# Refining a minibinder against a Pvc16 N-terminal domain-containing protein

The target is a Pvc16 N-terminal domain-containing protein from Microscilla.

Target sequence: MIASVLKIIRDDLAEFLNSQFVQDQLKVLVDKLMLLNGKSTIDGTNNQLVITLLDIQQERDVQHSRTSDLAQPYYLNLLLLFSAYEKEEDRQPEGYLRTWEYLNAVIHFFQRYPVFTPQTHNELPEGIEYLKFDLTTEDLRENSFIWTMTGAKHAPSVLYKVRSLPIGDYLTQRVSRIVNGVSVL

Starting binder sequence: GITYEQLAELFVEVAAKYIDRAKKEGRPFNGEDLDKLSDSILEIAKKYFPEEGFTKSKSMRLFYEYLNQ

All structures and binding effects described here are computed predictions, not measurements.

## 1. M60H

What impact does M60H have on binding strength? Predicted strength falls sharply, and the starting design remains the baseline.

Met60, in the binder's third helix, only grazes the target's Gln119 and Thr120, yet with histidine the complex has no reliable modelled arrangement. Such light contact does not explain the loss. Perhaps a rigid, polar ring fits poorly where a flexible, nonpolar chain sits.

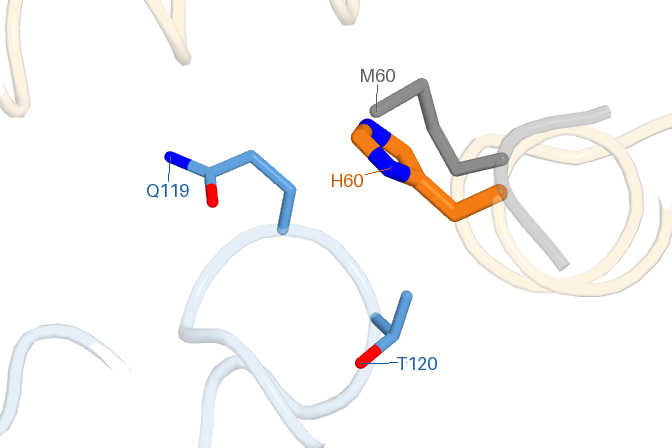
M60H near the target's Gln119 and Thr120, with the old side chain gray, the new one orange and target residues blue. These views use one predicted model apiece and draw its polar contacts as dashes; only those that persist from model to model count as bonds in the text.

## 2. L10K and N68W

Is the L10K/N68W mutant a weaker or stronger partner for the target? Stronger, the prediction suggests, and both substitutions enter the baseline.

At the end of the binder's third helix, Asn68 rests against the target's Pro114 and hydrogen-bonds to Tyr170. Tryptophan gives up that bond but spreads across Pro114, Val115, Tyr130, Lys132, Leu171 and Arg174. A broad ring suits these nonpolar groups and the carbon stems of lysine and arginine. Position 10, in the first helix, makes no lasting target contact with either residue, so Trp68 is the likelier source of the gain, though it is not tested alone.

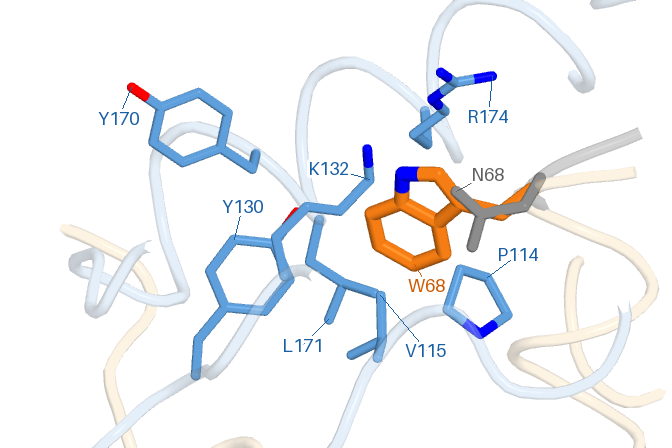
N68W among the target's Pro114, Val115, Tyr130, Lys132, Tyr170, Leu171 and Arg174.

## 3. K23E and S57K

Which better describes the K23E/S57K mutant: a stronger binder than the baseline, or a weaker one? A stronger one, as modelled, so both substitutions are kept.

Ser57, in the binder's third helix, hydrogen-bonds to the backbone of the target's Thr120. Lysine loses that bond, but lies along Thr120 and His121 and reaches Asp12 to form a salt bridge. Its length and positive charge plausibly account for the improvement. K23E, in the first helix, makes no persistent target contact, but an indirect contribution remains possible.

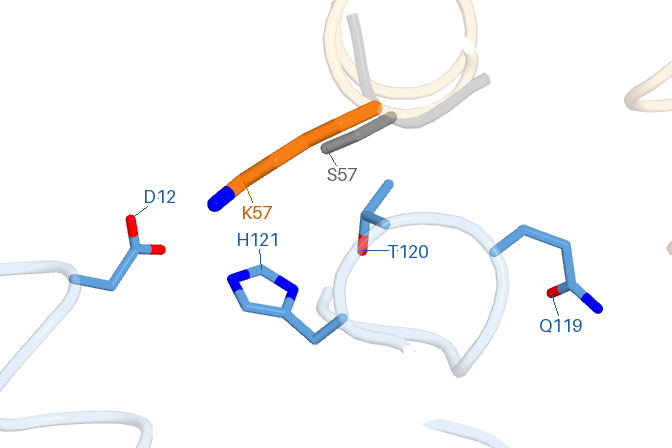
S57K beside the target's Asp12, Gln119, Thr120 and His121.

## 4. L34A and L67P

How do L34A and L67P affect recognition of the target? Predicted recognition suffers badly, and neither is kept.

In the binder's second helix, Leu34 sits against the target's Gln119 and Ile167, while Leu67 in the third meets Arg174 and Val175. Alanine only brushes Gln119, and proline hardly reaches Arg174. The binder's Tyr66 also leaves the target's Ile178. Lost nonpolar packing and proline's tendency to disrupt helices are both plausible causes, and this mutant cannot separate them.

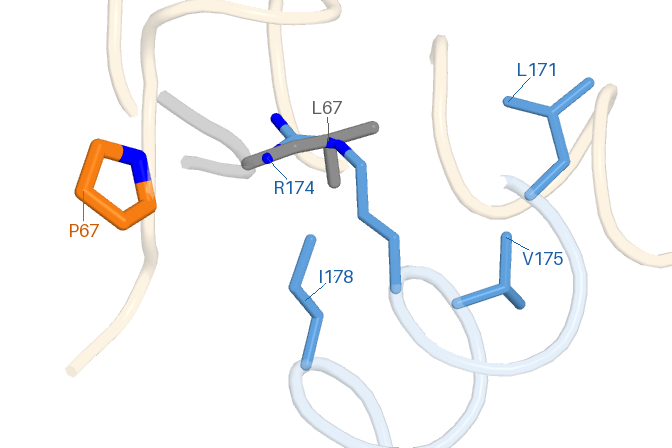
L67P near the target's Leu171, Arg174, Val175 and Ile178.

## 5. E65I

How would E65I change the interaction with the target? It is predicted to weaken it, so the baseline stands.

Glu65, in the binder's third helix, forms a salt bridge with the target's Arg112. Isoleucine only skims Arg112 and Tyr113. The short, branched side chain seems to give up an interaction while offering little in exchange.

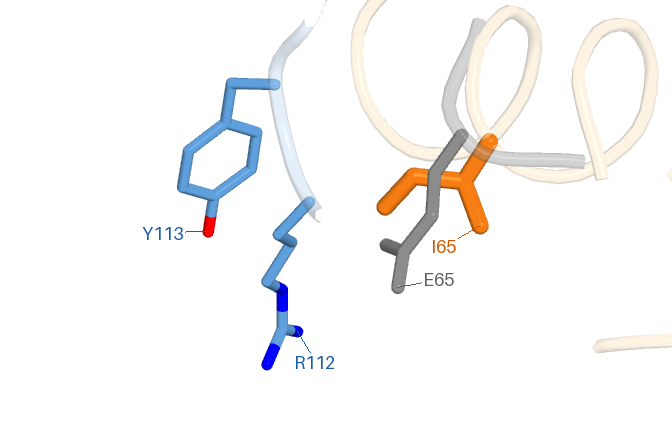
E65I next to the target's Arg112 and Tyr113.

## 6. R61K and E65I

What do R61K and E65I together do to binding strength? Computed strength drops steeply, and the pair is discarded.

Arg61, in the binder's third helix, forms a salt bridge with the target's Asp12, hydrogen-bonds to His121 and lies against Tyr113 and Thr120. Lysine retains only Tyr113 and puts its positive charge near the target's Arg112, which Ile65 now leans on but cannot neutralize. The loss exceeds that of E65I alone, suggesting that, at least alongside Ile65, lysine cannot match arginine's reach and broad hydrogen-bonding tip.

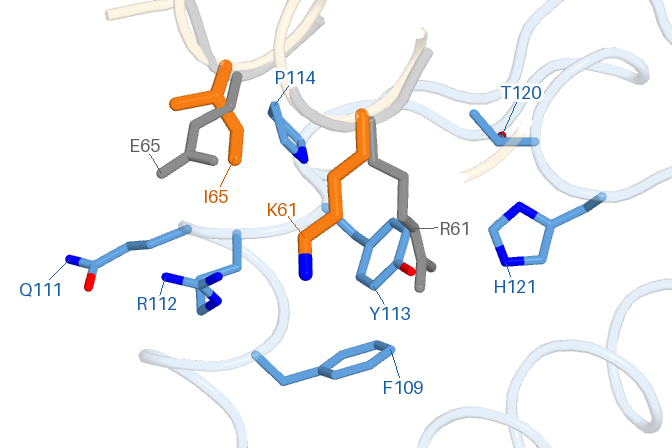
R61K and E65I with the target's Phe109, Gln111, Arg112, Tyr113, Pro114, Thr120 and His121.

## 7. L34F and L67E

Does L34F/L67E make the binder a weaker or stronger partner? Much weaker, according to the prediction, and the baseline is unchanged.

The binder's Leu34 and Leu67 both pack against the target in the baseline, but this mutant yields no trustworthy placement from which to read new contacts. Phenylalanine may be too bulky beside the target's Ile167, and charged glutamate may be ill suited to Val175, even with Arg174 nearby.

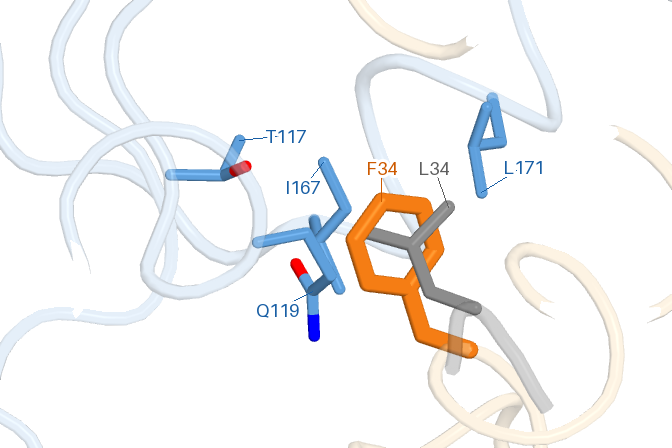
L34F near the target's Thr117, Gln119, Ile167 and Leu171.

## 8. L34F

Is L34F on its own a stronger binder than the baseline, or a weaker one? A far weaker one in the model, so Leu34 stays.

Phenylalanine keeps leucine's contacts with the target's Gln119 and Ile167 and adds Thr117 and Leu171, while the binder's Arg61 slips off Thr120. Touching more residues need not mean fitting better. The rigid ring may crowd a space sized for leucine.

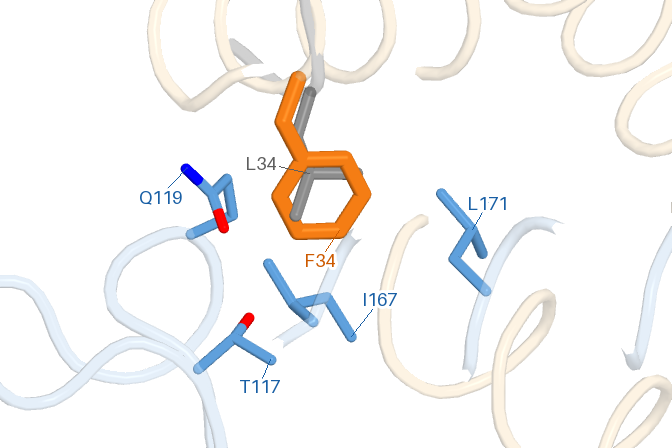
L34F with the target's Thr117, Gln119, Ile167 and Leu171.

## 9. S38N and K56Q

What happens to recognition with S38N and K56Q? It is expected to deteriorate greatly, and neither is carried forward.

The binder's Ser38 and Lys56 meet the target's Gln119 from the second and third helices. The larger Asn38 maintains contact, but Gln56 does not, and the binder's Lys57 loses its salt bridge to the target's Asp12. Either substitution might shift how the binder sits on the Gln119 loop.

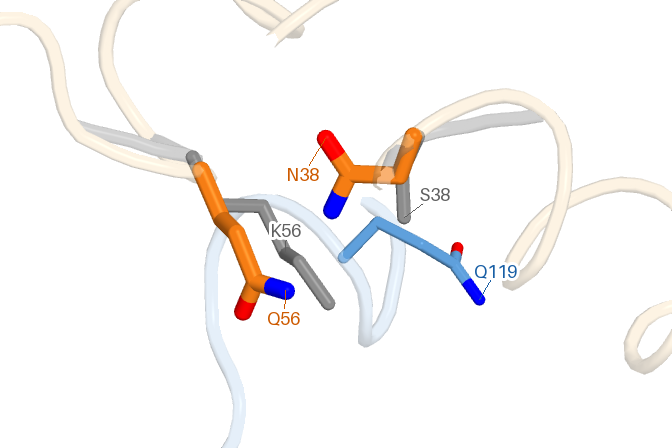
S38N and K56Q around the target's Gln119.

## 10. S38T and R61Y

How would S38T and R61Y alter the interaction? They would weaken it greatly, the model indicates, so both are dropped.

The binder's Thr38 touches the target's Gln119 as serine does. Tyr61 packs against Tyr113, Phe116, Thr120 and His121, and hydrogen-bonds to His121 and the Val115 backbone. However, it cannot form a salt bridge with Asp12, and the binder's Lys57 loses its bridge too. The lost charge pairing may outweigh the new contacts, although threonine's extra bulk could also contribute.

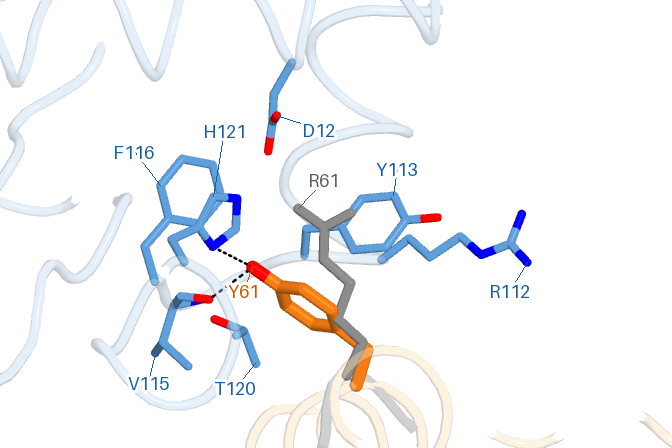
R61Y among the target's Asp12, Arg112, Tyr113, Val115, Phe116, Thr120 and His121.

## 11. K56M

What is the impact of K56M on binding strength? Predicted strength is essentially unaffected, and the baseline keeps Lys56.

Methionine lies against the target's Gln119 just as lysine does. The binder's position 56 therefore seems to need no charge, with a long, flexible carbon-rich chain serving well enough.

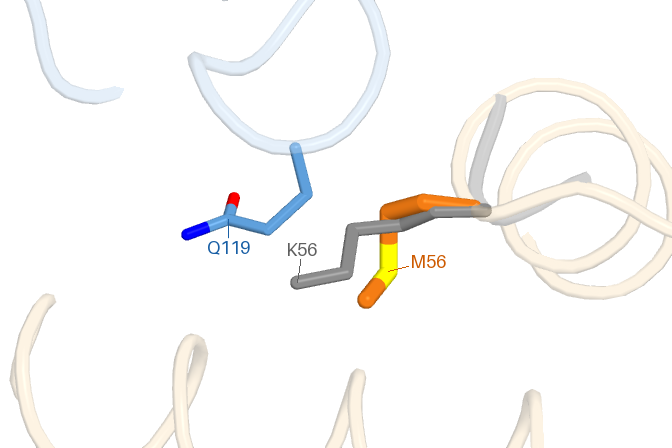
K56M beside the target's Gln119.

## 12. L34F and R61E

Is the L34F/R61E mutant a weaker or stronger partner? It appears far weaker in the prediction and is set aside.

The binder's Phe34 again adds contact with the target's Leu171. Glu61 still meets Tyr113 and Thr120, but loses arginine's bonds to Asp12 and His121. The binder's Lys57 also leaves Asp12, hydrogen-bonding instead to His121 and the Thr120 backbone. An acid is probably a poor neighbor for Asp12, but L34F is already very costly alone, so the share due to R61E is unknown.

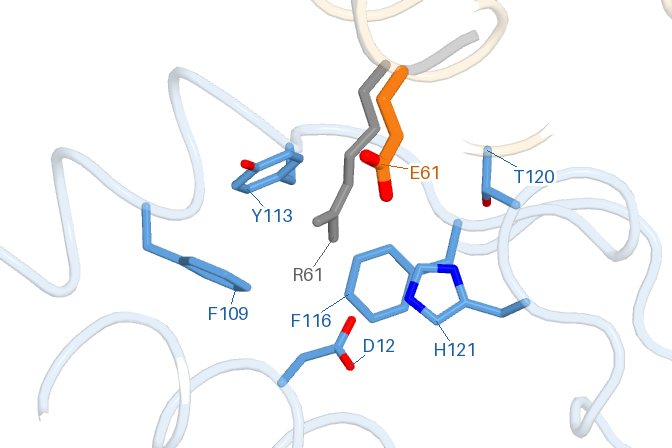
R61E near the target's Asp12, Phe109, Tyr113, Phe116, Thr120 and His121.

## 13. E65Y

Which describes E65Y better: stronger than the baseline, or weaker? Stronger, by prediction, and Tyr65 joins the baseline.

Tyrosine replaces the salt bridge to the target's Arg112 with packing against that residue. Meanwhile, the binder's Trp68 trades contact with the target's Pro114 for Tyr170. An aromatic ring can lie favorably against arginine's flat, charged tip, which may be why tyrosine makes up for the lost bridge where isoleucine does not.

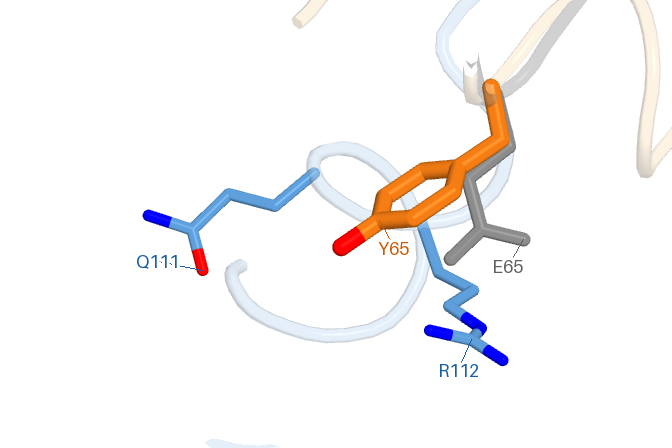
E65Y next to the target's Gln111 and Arg112.

## 14. P28A

How does P28A affect recognition of the target? Modelled recognition looks much the same, so Pro28 remains.

This position lies in the loop between the binder's first two helices, and neither residue holds a steady contact with the target. The loop apparently tolerates losing proline's rigidity.

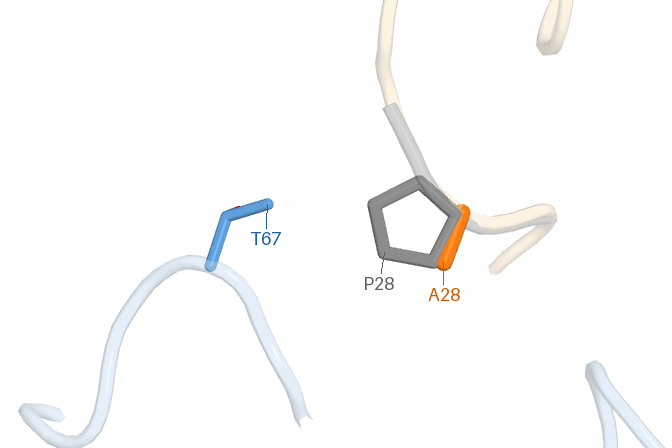
P28A shown with the target's Thr67.

## 15. D35G and Q69E

How would D35G and Q69E change the interaction? They are expected to weaken it, and neither is adopted.

Asp35, in the binder's second helix, hydrogen-bonds to the target's Gln119, which glycine scarcely touches. At the binder's C-terminus, Gln69 grazes the target's Arg174, whereas glutamate makes no stable contact despite its complementary charge. The missing hydrogen bond and glycine's looser backbone are the likelier causes, though the substitutions are not tested separately.

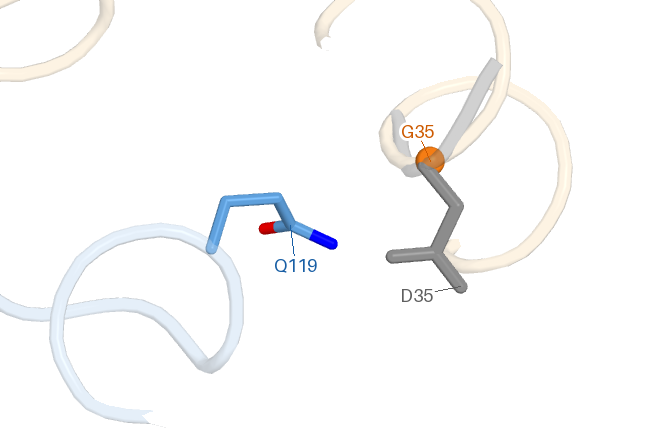
D35G beside the target's Gln119.

## 16. F63R and L67G

What impact do F63R and L67G have on binding strength? Predicted strength falls a long way, and the baseline holds.

In the binder's third helix, Phe63 packs against the target's Leu171. Leu67 covers Leu171, Arg174 and Val175, and its backbone hydrogen-bonds to Arg174. The mutant has no dependable bound structure. Arginine brings charge to a nonpolar patch and glycine removes a side chain from it, so either could be responsible.

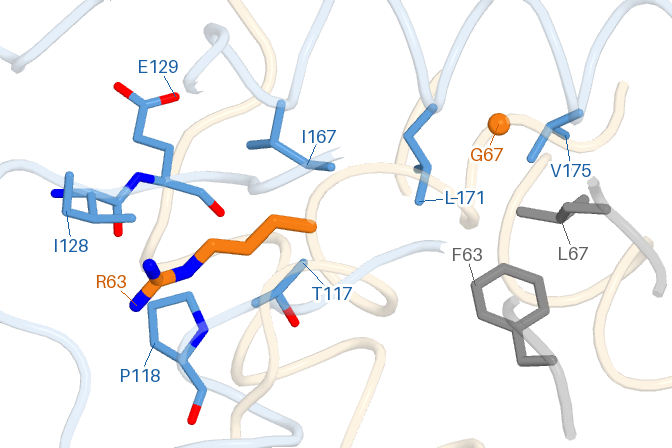
L67G and F63R laid onto the earlier design's pose, with the target's Thr117, Pro118, Ile128, Glu129, Ile167, Leu171 and Val175.

## What this target wants from a binder

The best design is mutant 13, carrying L10K, K23E, S57K, E65Y and N68W. It is predicted to bind far better than the starting design, with a confidently modelled interface.

Final binder sequence: GITYEQLAEKFVEVAAKYIDRAEKEGRPFNGEDLDKLSDSILEIAKKYFPEEGFTKKKSMRLFYYYLWQ

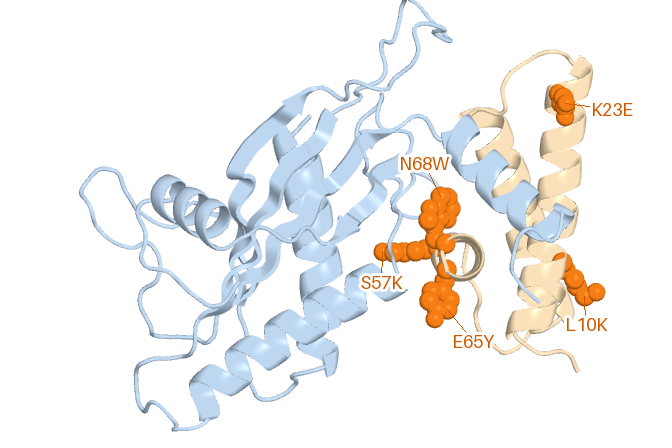
The whole final complex, with the target pale blue, the binder pale orange and side chains that differ from the start as orange spheres.

The predictions favor nonpolar coverage of the target's helix from Ile167 to Ile178. The binder's Leu34, Phe63 and Leu67 supply it, along with the untested Val12, Ala15, Ile19, Phe29 and Tyr66. Position 34 appears to need leucine's moderate size, so avoid phenylalanine there. Mutants with proline, glycine or a charged residue at 67, or arginine at 63, fare poorly, though always with a second substitution.

Around the target's Asp12 and His121, the predictions favor long, positive side chains: Lys57 and Arg61 on the binder. Every mutant replacing Arg61 does much worse, although none changes it alone. The target's Thr117 to Thr120 loop takes hydrogen bonds from the binder's Asp35 and the untested Tyr64. Nearby, keep the small Ser38, methionine rather than histidine at 60, and lysine or methionine at 56.

Finally, the predictions favor aromatic rings toward the end of the binder's third helix: tyrosine rather than isoleucine at 65, facing the target's Arg112, and tryptophan at 68, spanning Val115, Tyr130, Lys132, Tyr170 and Arg174.